# A minibinder against a GNAT-family acetyltransferase from Rothia

The starting design is an 85-residue minibinder that lays a strand and a long loop against its target, a GNAT-family acetyltransferase from Rothia. All structures and binding outcomes here come from prediction, and none has been measured.

Target sequence: MPDALTIRPATPNDAQSIARIRVQGWRFAYQGLISQDYLDSLSVAEDTERMRGYLSQFPRNSPPSRSASVQGSGDGEKRSFMLAARGDAVLGFCGFSAVPDKAYRPERAVPAGTMVGRLHSLYIDPDSLGQSIGHTLMNHALSTFAAWGCEHATLWVLEGNSRAISFYERQGWRCTGATKVDQSFGPCLVEHEMTVQL

Starting design: MLERRVPLFGGRIGTARIRLLPGNRVAVELTWEDNGEVVTRRKVFQHVSLEADEVSLDFSPFSPPELLMPVEIEVPREELLRTAQ

Backbone model:
Amino acid sequence: MPDALTIRPATPNDAQSIARIRVQGWRFAYQGLISQDYLDSLSVAEDTERMRGYLSQFPRNSPPSRSASVQGSGDGEKRSFMLAARGDAVLGFCGFSAVPDKAYRPERAVPAGTMVGRLHSLYIDPDSLGQSIGHTLMNHALSTFAAWGCEHATLWVLEGNSRAISFYERQGWRCTGATKVDQSFGPCLVEHEMTVQL
Amino acid sequence: MLERRVPLFGGRIGTARIRLLPGNRVAVELTWEDNGEVVTRRKVFQHVSLEADEVSLDFSPFSPPELLMPVEIEVPREELLRTAQ
Repeated sequence: MPDALTIRPATPNDAQSIARIRVQGWRFAYQGLISQDYLDSLSVAEDTERMRGYLSQFPRNSPPSRSASVQGSGDGEKRSFMLAARGDAVLGFCGFSAVPDKAYRPERAVPAGTMVGRLHSLYIDPDSLGQSIGHTLMNHALSTFAAWGCEHATLWVLEGNSRAISFYERQGWRCTGATKVDQSFGPCLVEHEMTVQL
Repeated sequence: MLERRVPLFGGRIGTARIRLLPGNRVAVELTWEDNGEVVTRRKVFQHVSLEADEVSLDFSPFSPPELLMPVEIEVPREELLRTAQ
């Protein structure tokens, strides 16, 4: 009896399911890239409380939406945290936002109002891989960016995360050449910026 | 070394310590309190453009679970240049 896959806004009651997937996703994706001691130290309980606090700050009575997309609190706030679910089972989630292009791209001689999308979270329950959940969440994010008036979007991905990089390339993302080095976890970890035109 | 107070998710405040390095790289050390513990995360941004009056540094993503939101750090170019010498 498979329920239909739906995309809906996350609520504070979803915090534990999201945290489980986040911690599991980190352990799955970053094994061999980030120290095992750090990955083993991750706590679903601690992440649940962080996530609950975050989700409690989203507006309550979200307007009905055709794609269950988020609405900003006021026109200046564009962010979303969406779940892919079948019935009560959360199978994945994505978090994304948009910022003024001036804030992302230093100093442009253009009128205010140009927006750039930022995809900052995309996690799939490992037990649900191969069911196009990531594609569905990505399409939702890209459609929302377009509705927000973004002309392009960006993300950062860890070098060596070949599964994620391949997935993003199949969705039309390309590396920009920008990189940064994360030094937080001992070994230097290189992050690559990718972009997609909308 | 330049310091910036950075608003974080949940009303928390982080401290970013920022320095321009040779080769248009920018080192950022972000420190904040998470559940009573001090957490420090470090990134070096590569090939940062110094053409605009403001430099914007996206410290997230791929931060550990302690940061749930992108953290944007904006620094006036003139202040950043002064950290080099």

Binder R42, V44 and Q46 pair backbone to backbone with target Q183, V181 and T179. The loop from binder P61 to P70 runs past the target's aromatic W156, F185, W26 and Y54. Salt bridges join binder D34 to target R50, K43 to target D182 and E191, and D58 and E72 to target R118.

Each candidate adds its replacements to the current lead, initially this design.

## The long loop

The first candidate has E to V at position 54 and F to L at position 62. Binder E54 has no stable contact, while F62 rests on target Y30, W156, V157 and E191. These changes do not appreciably alter predicted affinity, and the lead stands. V54 stays clear, and L62 meets target W26, L158, F185 and E191, suggesting that one hydrophobic fit has been traded for another.

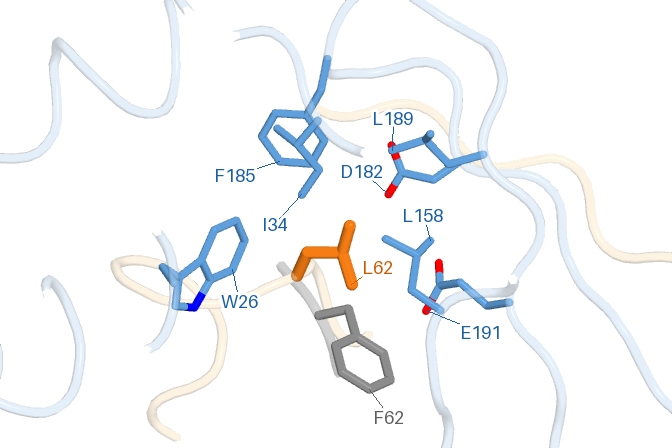
F to L at position 62 near target W26, L158, F185 and E191, with the old side chain gray, the new one orange and target residues blue. Only one of the repeated predictions is pictured each time, with dashes for its possible hydrogen bonds; the text follows the consensus of the predictions, so the two can differ.

Next come H to Y at position 47, which grazes target G177 and T179, and P to Q at position 70, which leans on target H120. Predicted binding resembles that of the current lead, so neither is kept. Y47 remains peripheral. Q70 keeps H120 and hydrogen-bonds to target Y54, a gain perhaps offset by packing lost elsewhere.

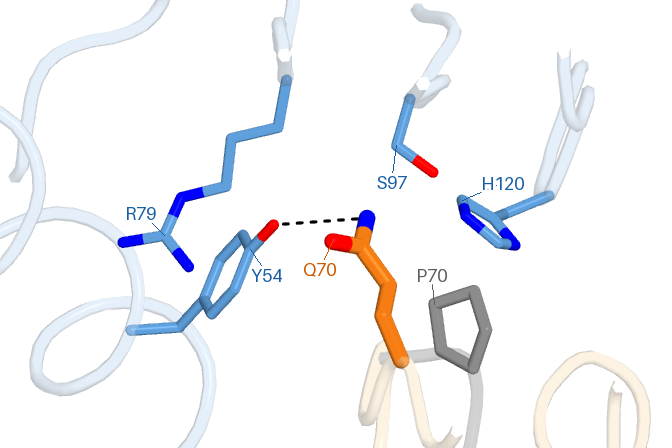
P to Q at position 70, with target Y54 and H120.

## The helical face and the W156 patch

This candidate carries N to L at position 35, in a loop just reaching target E46 and R50, and S to R at position 49, which has no lasting contact. The pair makes the binder stickier in the model and becomes the current lead. L35 settles against E46 and R50, while R49 only brushes target E107. Leucine plausibly suits the hydrocarbon stems of those charged side chains, though its effect is not isolated.

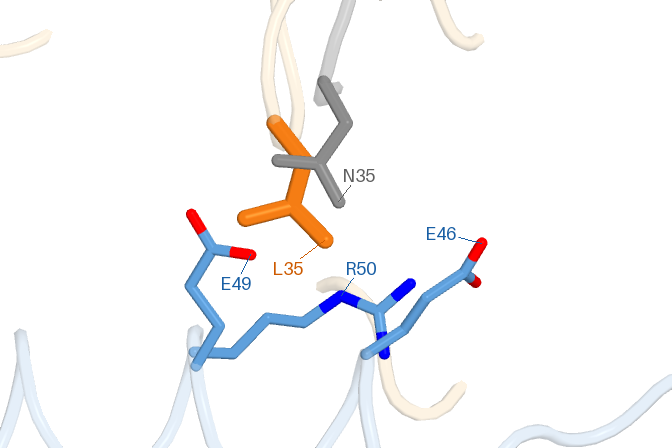
N to L at position 35, with target E46, E49 and R50.

Now F to D at position 9 joins F to P at position 62. In the current lead, F9 covers target Y54, Q57 and R79, and F62 touches target W26, Y30, I34, L158 and E191. Interaction is predicted to be favored, and both replacements are carried forward. D9 retains only Y54. P62 sits on target W156, V157 and E191, and binder S63 gains hydrogen bonds to target D182 and E191. Proline may hold the loop in a shape that presents this serine, but either replacement could contribute.

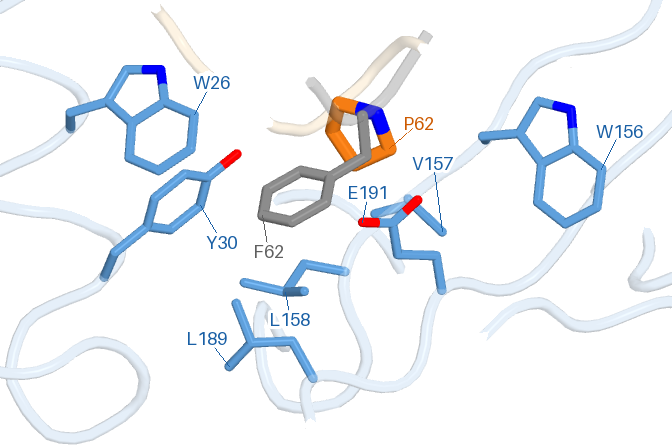
F to P at position 62, with target W26, W156, V157 and E191.

## Around D182 and F185

The next candidate combines L to A at position 35, R to F at position 41 and S to E at position 63. L35 lies on target E46, E49 and R50, and R41 on target S184 and F185. S63 touches target W26 besides bonding to D182 and E191. The predicted advantage goes to the current lead. A35 loses contact, F41 keeps the same partners, and E63 has only a backbone hydrogen bond to W26. Lost packing and a carboxylate near the target's acids are both plausible costs.

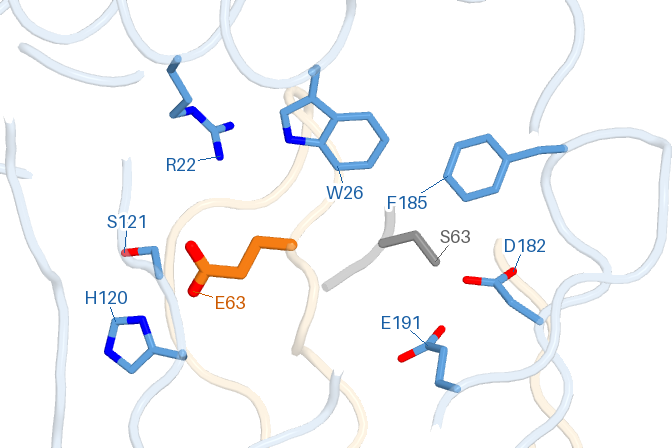
S to E at position 63, with target W26, D182 and E191.

Here the replacements are D to N at position 9, against target Y54, and P to R at position 64, against target F185. Relative to the current lead, they strongly disfavor modelled complex formation and are dropped. N9 keeps Y54, and R64 keeps F185 while adding a salt bridge to target D182. Yet binder P61, S63 and E66 all lose packing, so removing the proline may unsettle the loop.

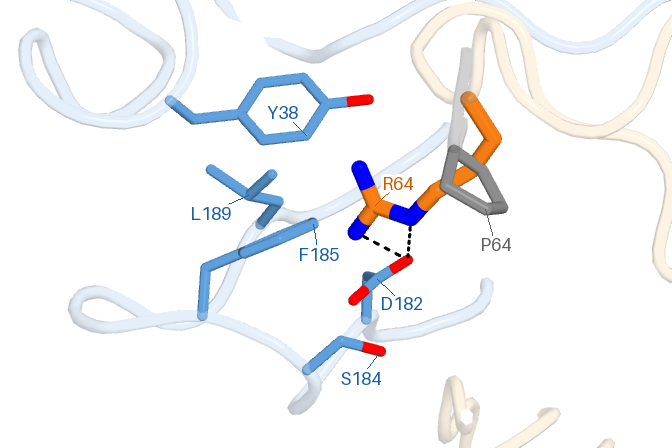
P to R at position 64, with target D182 and F185.

## The strand edge and its surroundings

K to F at position 43 comes with L to W at position 68. K43 lies along target K180 and forms salt bridges with D182 and E191, while L68 nestles among target R22, R50, M51 and Y54. The changes decrease predicted affinity and are discarded. F43 still touches K180 and D182 but cannot pair charges. W68 reaches further, to target I18, F81 and F93. The lost bridges or the bulky indole may outweigh that extra contact.

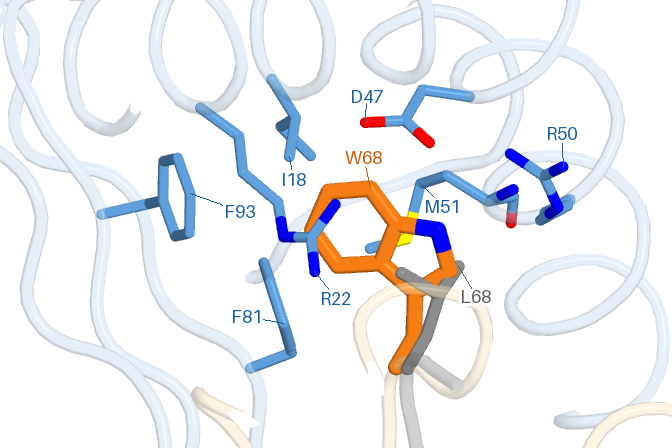
L to W at position 68, with target I18, R22, R50, M51, F81 and F93.

Another candidate has H to F at position 47, skimming target G177 and T179, and E to T at position 74, salt-bridged to target K102. Its computed binding is much like that of the current lead, which stays. F47 makes no steady contact and T74 scarcely reaches K102. That bridge looks dispensable, although a new one from binder D58 to target R105 may compensate.

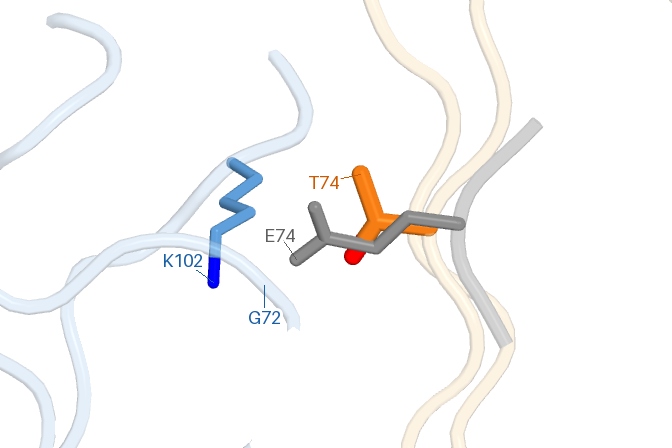
E to T at position 74, with target G72 and K102.

Then come K to Y at position 43, D to E at position 58 and E to D at position 74. K43 bridges to target D182 and E191, and E74 to target K102. D58 bridges to target R118 and hydrogen-bonds to W156. The model finds this binder less sticky, so the lead is unchanged. E58 and D74 preserve their bridges, but E58 loses W156 and Y43 merely touches D182. Both aromatics at 43 accompany setbacks, hinting that lysine's charge matters.

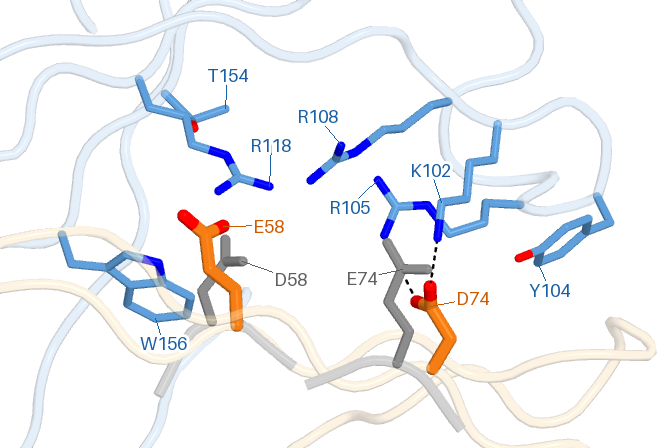
D to E at position 58 and E to D at position 74, with target K102, R118 and W156.

## The start of the long loop

This candidate makes D to T at position 9, R to M at position 49 and S to R at position 63. D9 touches target Y54, R49 has no steady partner, and S63 bonds to target D182 and E191. Interaction is expected to be disfavored, and none is retained. T9 keeps Y54 and M49 stays free, while R63 rests on target W26 without serine's hydrogen bonds. With neither charge reproducing them, the site probably prefers a small hydroxyl.

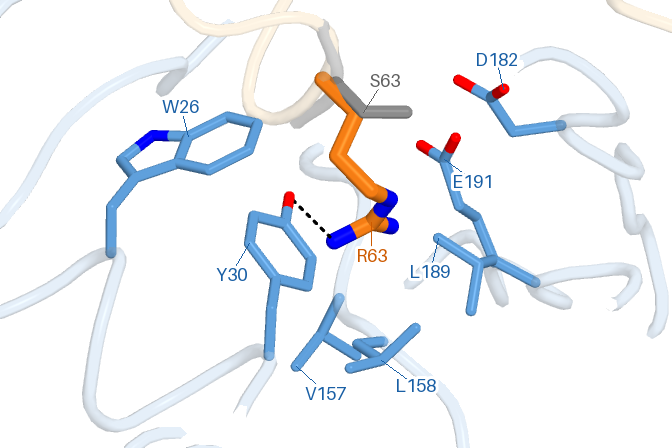
S to R at position 63, with target W26, D182 and E191.

D to Y at position 34 is paired with P to R at position 61. D34 bridges to target R50, while P61 contacts target H120 and bonds through its backbone to K180. In predicted binding, the current lead comes out ahead. Y34 offers R50 a hydrogen bond in place of the salt bridge, and neighboring L35 loses target E46 and E49. R61 keeps the backbone bond but leaves H120. Either disturbance could explain the decline.

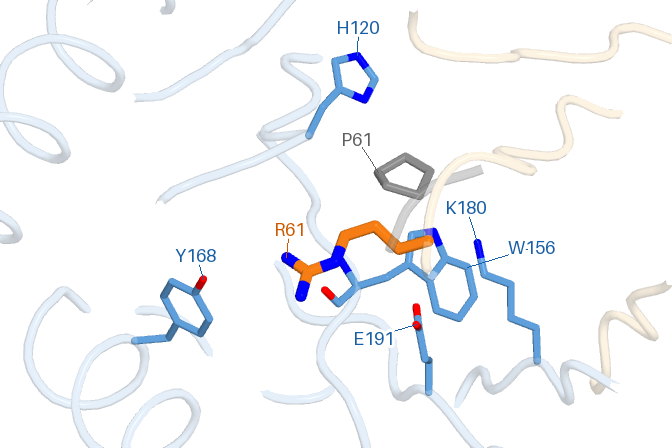
P to R at position 61, with target H120, W156 and K180.

## Along the R22 and R50 helices

Next are L to R at position 35, on target E46, E49 and R50, and L to P at position 68, on target R22, R50, M51 and Y54. They seem to leave modelled complex formation about the same, and the lead holds. R35 forms a salt bridge with E46, perhaps making up for lost packing. P68 keeps all but R22, suggesting that a compact nonpolar residue suffices.

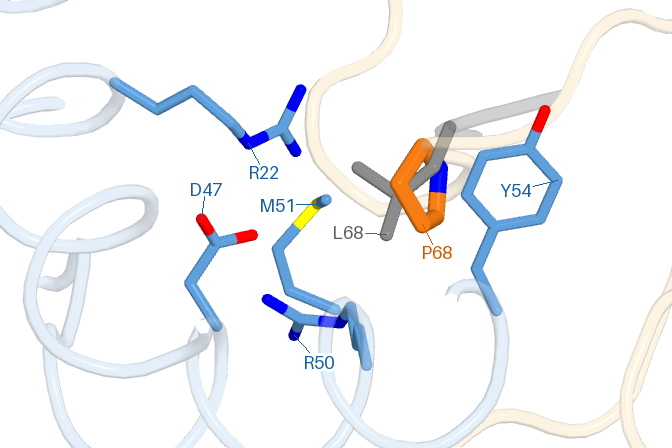
L to P at position 68, with target R22, R50, M51 and Y54.

The following candidate tests L to E at position 35, again on target E46, E49 and R50, and E to L at position 51, away from the interface. The changes lower predicted affinity and are set aside. L51 makes no stable contact, E35 retains only E46, and binder S63 loses its bond to target E191. Repulsion from E46 and E49 is a reasonable inference, given that arginine was tolerated.

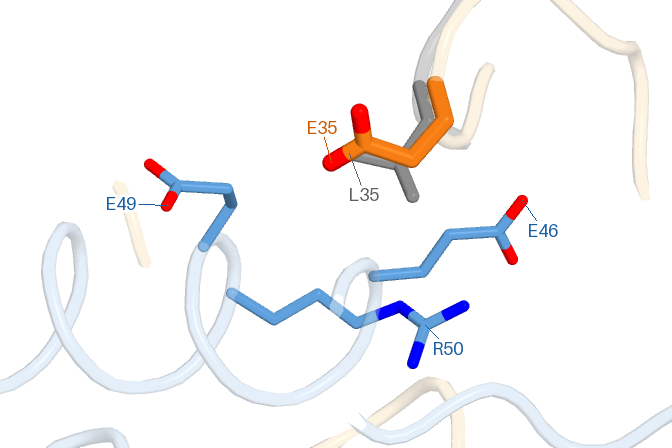
L to E at position 35, with target E46, E49 and R50.

Now we have G to M at position 10, S to Y at position 56 and P to F at position 65. G10 bonds through its backbone to target Q57, and S56 has no steady contact. P65 touches target W26 and Y38, with a backbone bond to R22. Predicted binding surpasses that of the current lead, and this candidate takes over. With both backbone bonds intact, M10 covers target G53, Y54 and Q57, and F65 fits among target R22, V23, W26, L42, D47 and R50. Y56 reaches target K102. Added burial likely outweighs the salt bridges lost from binder K43 to target D182 and E74 to K102, but the credit cannot be divided.

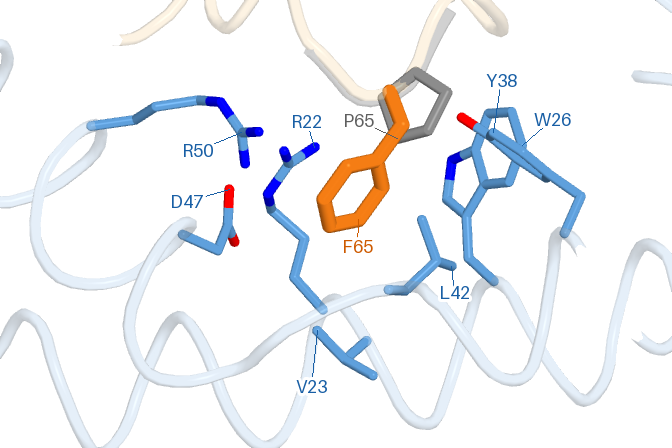
P to F at position 65, with target R22, V23, W26, L42, D47 and R50.

V to I at position 44 comes with L to H at position 68. V44 pairs with the backbone of target V181 and touches Q183, while L68 lies on target R50, M51 and Y54. These render the binder less sticky in the prediction and are not kept. I44 reproduces valine's contacts, and H68 adds hydrogen bonds to target R22 and D47. These may not repay the cost of burying a polar ring.

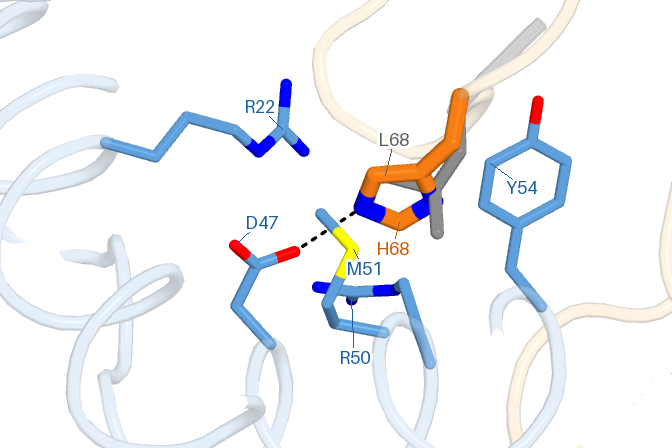
L to H at position 68, with target R22, D47, R50, M51 and Y54.

## The assembled interface

The best design carries D9, M10, L35, R49, Y56, P62 and F65. It is predicted to bind far better than the start, with a confidently modelled interface.

Final design: MLERRVPLDMGRIGTARIRLLPGNRVAVELTWEDLGEVVTRRKVFQHVRLEADEVYLDFSPPSPFELLMPVEIEVPREELLRTAQ

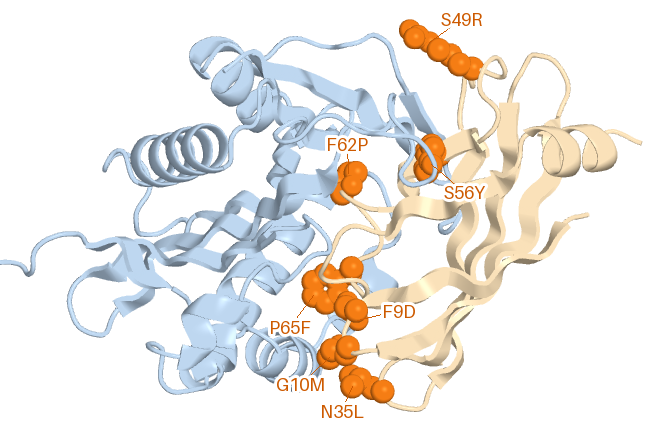
The whole final complex, target pale blue and binder pale orange, with side chains that differ from the start as orange spheres.

The predictions favor a binder that pairs its backbone with target T179, V181 and Q183 and covers the helices with nonpolar side chains: methionine at 10, leucine at 35, phenylalanine at 65 and something compact at 68. They favor prolines at 61, 62 and 64, serine at 63 and lysine at 43 near target D182 and E191, and aspartates at 34 and 58 facing target R50 and R118.

Since replacements always came in groups, these assignments are inferences. The predictions argue against aromatics at 43, charged residues at 63, alanine or glutamate at 35, tryptophan or histidine at 68, and arginine in place of the proline at 61 or especially 64.